# Refining a minibinder against a GAF domain protein

A phenylalanine in a surface loop marks the binding site on this GAF domain-containing protein from Thermoactinomycetaceae. Beside it lie a short, largely hydrophobic helix and, further along, a pair of histidines.

Target sequence: MHKAELLDELRSRIGVASDRCTGNIEELYGFVCDSLYEEMPCYQSVSIYQLSKTHFIRQVHAGNETLPANIPFGEGLFSIAAVRGSMVHEYIRQQSQVFVPFYFGHHLIGQLVVVSKLQQMIDEEEVSLFCELASLFETKVNEFGAPHG

Starting binder, 94 residues: RKRRRIRLLVSVEDGVLYFFALDGDRAVLFTKTPDGVRVRRVNLDGEEEEEEEEELSEVELQILEEVVELVEEEEVEENGQTVYEIEVEDEEEQ

Predicted complex (target, then binder):
């Protein structure tokens, strides 16, 4: 299967899971991390972190641990991406690392973090999908917080 | 004279104000206690510079003043962290 077709299948599967998600965003986070890790052969880990007080804390994880579960505030690409408000993609220690923050208003909800296997590159089509997923998370969080119509 | 926007992530723990500012290719972590302000300056490519008790630049002073106002005017909770955007002015040419 070509990558573009695989990414489209992921979009469709995740869209269905999102439509079925009615109140527990962590279930959607889990499904997304599992789906990305299981379907894409080049990822070593897929995680979602949340900033709590003075640490980014790994809330959901699929794959093999490559980054610590707790990251101090102000350290590394976690803080840079969160402040910039946009995706950060770097190649560090022979691994692509992609950090995608997502927000409710000005409040940081979390950060999707994808780390490739050694000597693997994450390309722009994959990064585009991650940004779409972050936007989906923002939408779902807003729906769960919306007043009853 | 030139104005630009700087984004900040602000968090508070035990009376200590932490804020992380991104200004171009440089990142600055401020730690403010009642006793003073410390800064840690980092290039985005990973080089870390000396920080404590260093003299603040004019831009860094503007950042500090703006954050202090944000804290005074808004509730900065220890639960949940917020991104702010502030304006600063480059020195001279003004």
């Amino acid at each position: 299967m070509h990558k573009a077709e695989l990414l489209d299948e992921l979009r469709s599967r995740i869209g269905v899971a999102s439509d079925r998600c009615t109140g527990n965003i962590e279930e959607l986070y889990g499904f997304v991390c599992d789906s990305l890790y299981e379907e894409m052969p080049c990822y070593q880990s897929v995680s979602i972190y949340q900033l709590s007080k003075t640490h980014f804390i790994r809330q959901v994880h699929a794959g093999n641990e490559t980054l610590p579960a707790n990251i101090p505030f102000g350290e590394g690409l976690f803080s840079i991406a969160a402040v910039r408000g946009s995706m950060v993609h770097e190649y560090i220690r022979q691994q692509s690392q992609v950090f995608v923050p997502f927000y409710f208003g000005h409040h940081l909800i979390g950060q999707l973090v994808v780390v490739s296997k050694l000597q693997q590159m994450i390309d722009e089509e994959e990064v585009s999908l991650f940004c779409e997923l972050a936007s989906l998370f923002e939408t779902k969080v807003n729906e769960f917080g919306a007043p009853h119509g | 004279r030139k104005r630009r926007r700087i984004r900040l992530l602000v968090s508070v723990e035990d009376g200590v104000l932490y804020f992380f500012a991104l200004d171009g290719d440089r990142a600055v972590l401020f730690t403010k206690t009642p006793d003073g302000v410390r800064v840690r300056r980092v290039n985005l490519d990973g080089e870390e510079e000396e920080e404590e008790e260093e003299e603040l630049s004019e831009v860094e002073l503007q950042i500090l003043e703006e954050v202090v106002e944000l804290v005074e005017e808004e509730e900065v909770e220890e639960n949940g962290q917020t991104v702010y955007e502030i304006e600063v002015e480059d020195e001279e040419e003004q």

None of these binders has been made or tested, so every structure and outcome here is a prediction.

The starting binder lays its first three strands over the target's F73 and neighbouring helix, while its fifth strand forms backbone hydrogen bonds with the target's H106 and L108. Each candidate is built from, and compared with, the best design so far, called the template.

## 1. Positions 20 and 22

The binder takes F to W at position 20 and L to G at position 22, and ranks far lower. In the template, F20 nestles among the target's F73, G74, S79, I80 and V83, with L22 against the target's V83 and R84. The candidate has no reliable pose. Tryptophan may crowd the site, and glycine removes a hydrophobic side chain while loosening the strand, but their effects cannot be separated.

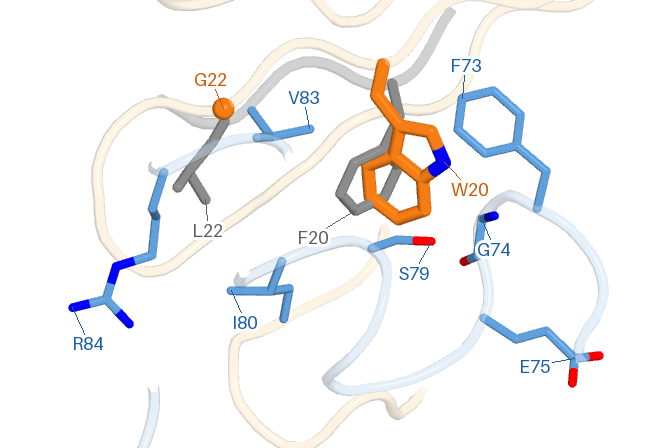
F to W at position 20 and L to G at position 22 near target F73, I80, V83 and R84, with old side chains gray, new ones orange and target residues blue. These views use one predicted model apiece and draw its polar contacts as dashes; the description keeps to bonds found in a majority of the models.

## 2. Positions 20 and 81

With F to L at position 20 and Q to R at position 81, the modelled interaction gets weaker. Binder Q81, in the fifth strand, originally touches target L51 and K53 and pairs with the backbone of L108. Arginine might be repelled by K53, and leucine offers less surface than phenylalanine, though the new pose is too uncertain to check either idea.

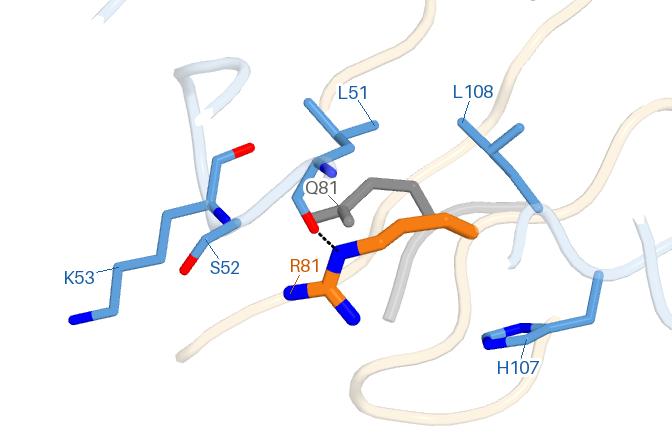
Q to R at position 81, with target L51, K53, H107 and L108.

## 3. Positions 7 and 13

Changing R to K at position 7 and E to R at position 13 gives a candidate that ranks lower, again without a dependable pose. On the template's first strand, R7 hydrogen-bonds to the backbone of target V83 and R84, and E13 to target T54. Lysine may not reproduce arginine's spread of hydrogen bonds, and the charge reversal could also matter.

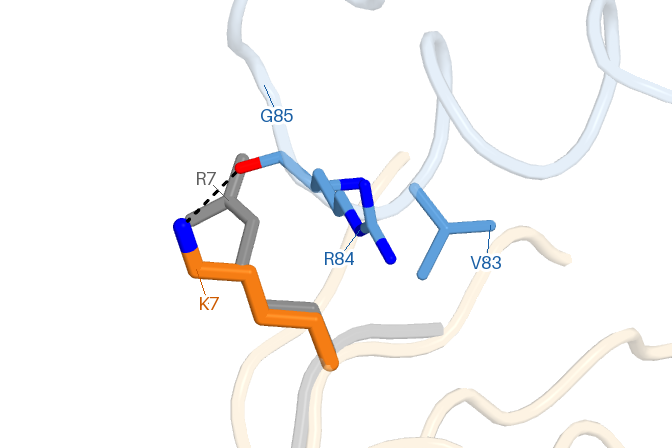
R to K at position 7, beside target V83, R84 and G85.

## 4. Positions 8 and 82

After L to V at position 8 and T to V at position 82, the modelled interaction gets much stronger. Binder residue 8 only grazes target V83 in either form. T82 rests on target H106, whereas V82 reaches H107 too, and binder S11 now meets target F73. Valine keeps threonine's strand-friendly branching while replacing its hydroxyl with a methyl, which plausibly suits the histidine rings. Neither change is tried alone, and both enter the template.

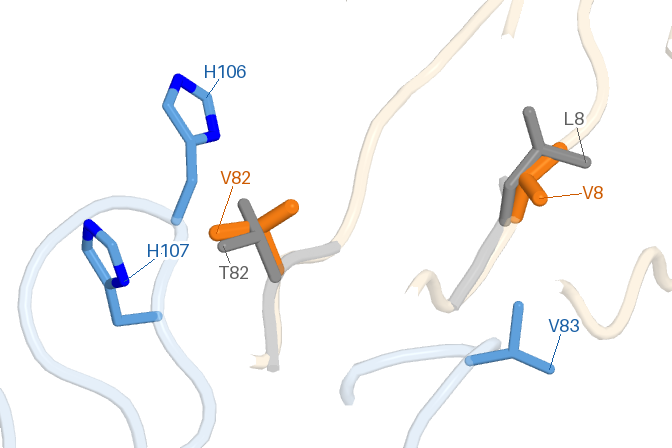
T to V at position 82 and L to V at position 8, with target V83, H106 and H107.

## 5. Position 42

A single change, V to Y at position 42, ranks higher and becomes the template. The valine, in the binder's fourth strand, has no lasting contact, but tyrosine reaches target G74 and E75. Binder G46 also gains a backbone hydrogen bond to target G76, although S11 loses its hold on target K53 and F73, and R7 its packing against target V83. A flat ring probably suits this loop because the target's glycines leave the backbone accessible.

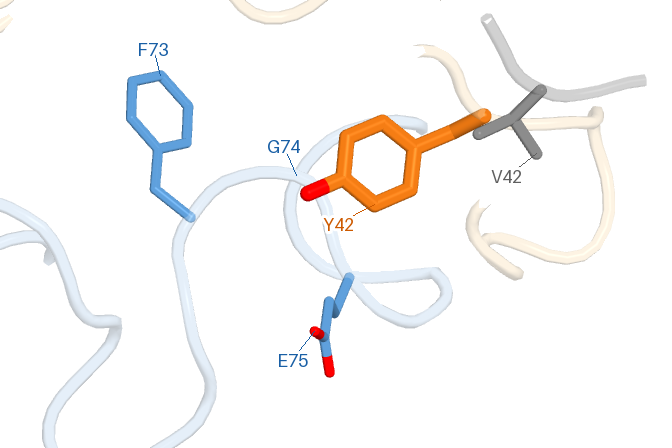
V to Y at position 42, next to target F73, G74 and E75.

## 6. Positions 18 and 25

The modelled interaction weakens sharply with Y to F at position 18 and D to N at position 25. Binder residue 18, in the second strand, still lies against target T54 and F73, and loop residue 25 stays off the interface. Elsewhere, binder R40 loses a salt bridge to target E75, Y42 leaves that glutamate, and the G46 hydrogen bond disappears. The tyrosine hydroxyl may matter, but the local contacts do not show why.

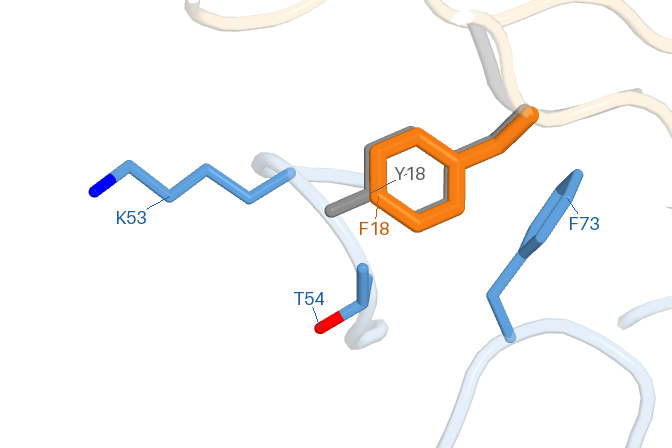
Y to F at position 18, with target K53, T54 and F73.

## 7. Positions 29 and 82

Combining L to Y at position 29 with V to L at position 82 ranks much lower. In the binder's third strand, Y29 adds target G74 to leucine's contact with F73, while L82 still touches both target histidines. However, the links from binder R40 and Y42 to target E75, and from G46 to target G76, are lost. Extra bulk at either position may shift the binder away from that loop.

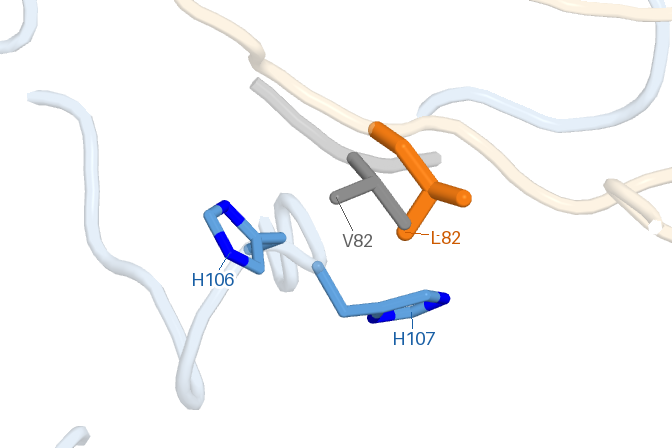
V to L at position 82, against target H106 and H107.

## 8. Positions 46 and 83

Here G to H at position 46 comes with V to H at position 83, and the modelled interaction is far weaker. Binder H83 keeps valine's contact with target Y103 and backbone bond to H106, and adds packing and a hydrogen bond to the target's V83. Binder H46, though, gives up the bond to target G76. Y42 also lifts off the target, and R7 loses its hydrogen bond to target V83. These losses apparently outweigh the gains.

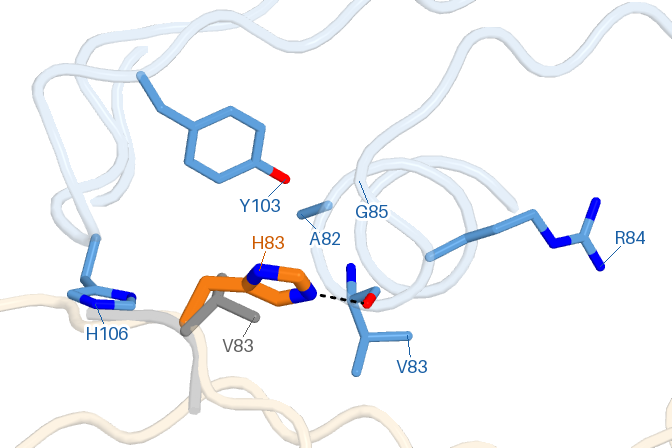
V to H at position 83, near target V83, Y103 and H106.

## 9. Positions 45 and 46

A candidate carrying D to A at position 45 and G to R at position 46 ranks lower. Binder D45 only brushes target G76 and L77, and neither replacement finds a steady partner. The backbone bond to G76 goes, along with the R40 salt bridge and Y42 packing. Glycine may permit a loop shape or close approach that larger residues cannot.

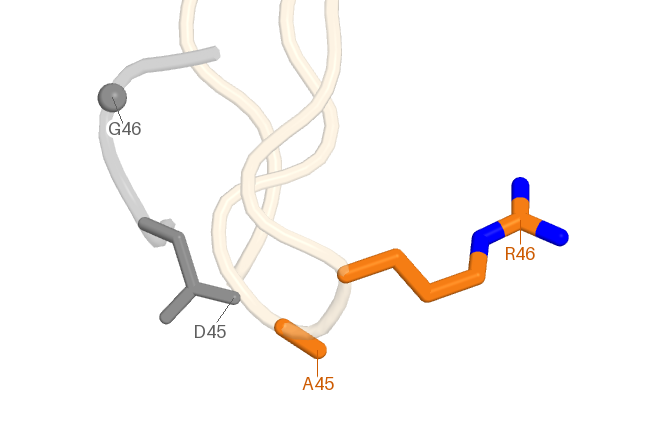
G to R at position 46 and D to A at position 45, with the old binder laid onto the new pose and no target residue close enough to draw.

## 10. Positions 46 and 77

With G to F at position 46 and E to A at position 77, the ranking falls a long way. Binder F46 packs against target G76 and L77, but the backbone bond, R40 salt bridge and Y42 contacts vanish. Binder residue 77 loses only a glancing contact with target H148. Every replacement of G46 has a companion change, yet their shared losses suggest that a side chain here disturbs the fit along the target loop.

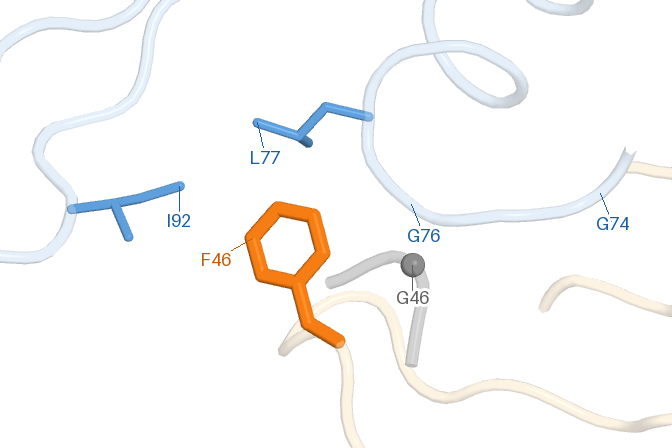
G to F at position 46, near target G74, G76 and L77.

## 11. Positions 11 and 80

Introducing S to L at position 11 and G to E at position 80 makes the modelled interaction stronger. Binder S11 hardly reaches target K53, whereas leucine settles against target L51 and F73, a natural setting for a hydrophobic side chain, as binder L9 releases L51. In a binder loop, E80 meets target H107 where glycine had no steady contact. Binder E48 moves away from the like charge of target E75, though D45 approaches target E90. Either change could be responsible, and both join the template.

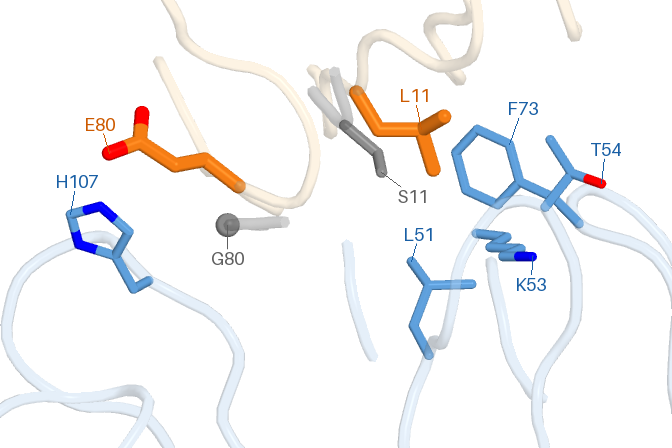
S to L at position 11 and G to E at position 80, with target L51, K53, F73 and H107.

## 12. Position 54

Swapping E to D at position 54 leaves the ranking essentially unchanged. This binder loop residue has no steady target contact in either form and keeps its charge, so little effect is expected. The template retains glutamate.

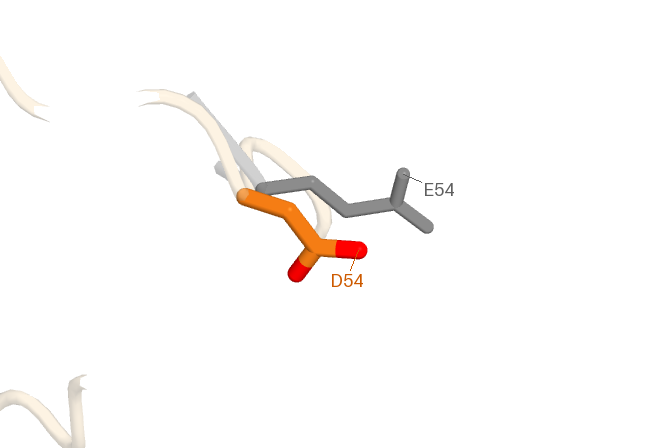
E to D at position 54, with no target residue near enough to draw.

## 13. Position 20

On its own, F to I at position 20 weakens the modelled interaction. Isoleucine still touches target F73, G74 and V83, but misses S79 and I80. New contacts from binder L9 to target A82 and L29 to target G74 do not compensate. Together with the tryptophan and leucine candidates, this suggests that the hollow suits the size and shape of a phenyl ring.

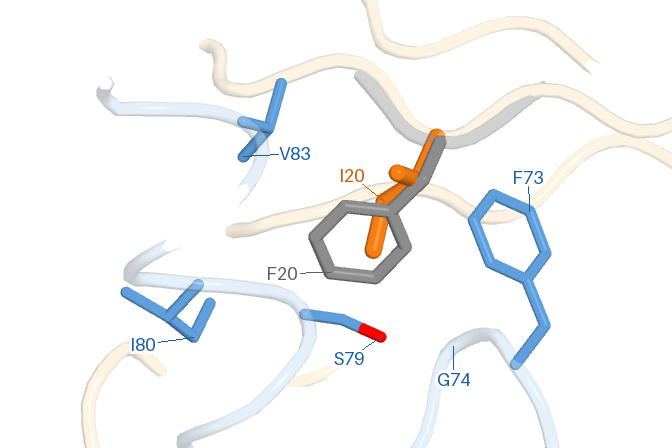
F to I at position 20, among target F73, G74, S79, I80 and V83.

## 14. Positions 18 and 83

This candidate has Y to R at position 18 and V to I at position 83, and it ranks lower. Binder R18 still touches target T54 and F73. Binder I83 keeps the backbone bond to target H106 and adds packing on Y103, while L11 loses target L51. A flexible, charged chain may cover F73 less well than tyrosine, although isoleucine could share the blame.

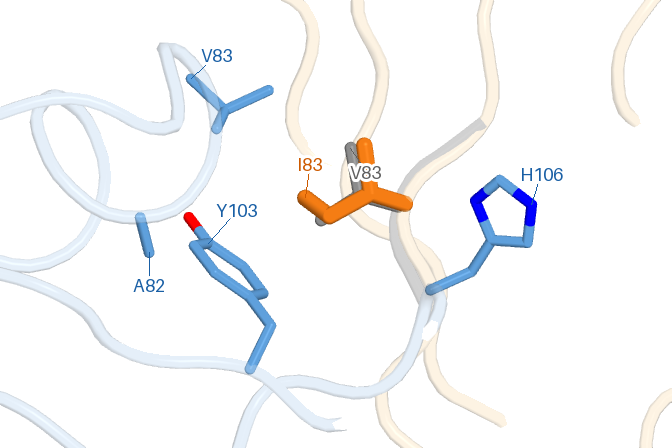
V to I at position 83, with target A82, V83, Y103 and H106.

## 15. Positions 18 and 83

When Y to K at position 18 accompanies V to I at position 83, the modelled interaction gets much weaker. Binder K18 keeps tyrosine's partners, target T54 and F73, and I83 again adds target Y103. Only residue 18 differs from the previous candidate, so lysine appears less suitable than arginine, perhaps because it lacks a flat group. The contacts alone do not explain the gap.

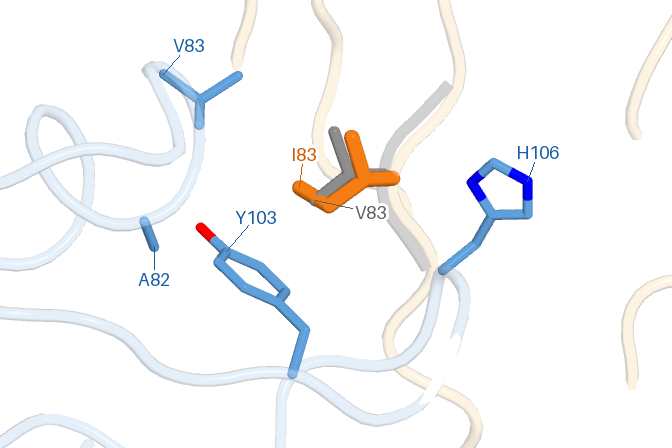
V to I at position 83 in the lysine-bearing candidate, with target A82, V83, Y103 and H106.

## What this target wants from a binder

The best design is candidate 11, which carries V8, L11, Y42, E80 and V82. It ranks far higher than the start, and its interface is predicted with confidence.

Final sequence: RKRRRIRVLVLVEDGVLYFFALDGDRAVLFTKTPDGVRVRRYNLDGEEEEEEEEELSEVELQILEEVVELVEEEEVEENEQVVYEIEVEDEEEQ

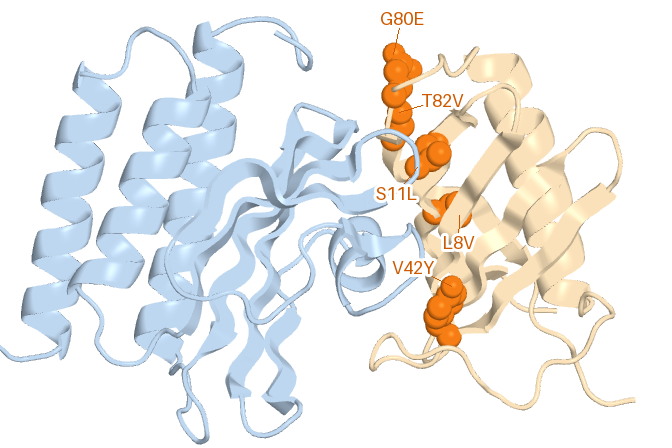
The final complex, with the target pale blue, the binder pale orange and side chains that differ from the start as orange spheres.

The predictions favor hydrophobic cover around target F73, provided by binder L9, L11, Y18, F20 and L29. Phenylalanine at position 20 also reaches the target helix, where L22 packs and R7 bonds to the backbone.

Along the target's G74 to G76 loop, they favor a tyrosine ring at binder position 42, a positive charge at 40 to meet E75, and glycine at 46. Near the target histidines, they favor backbone pairing through binder Q81 and V83, with a compact valine at 82 and glutamate at 80, though support for those last residues comes from paired changes.

The modelled results argue against replacing binder F20 or, less directly, Y18 and G46. They also discourage added bulk that gains a local contact while pulling the binder off the target's E75 and G76.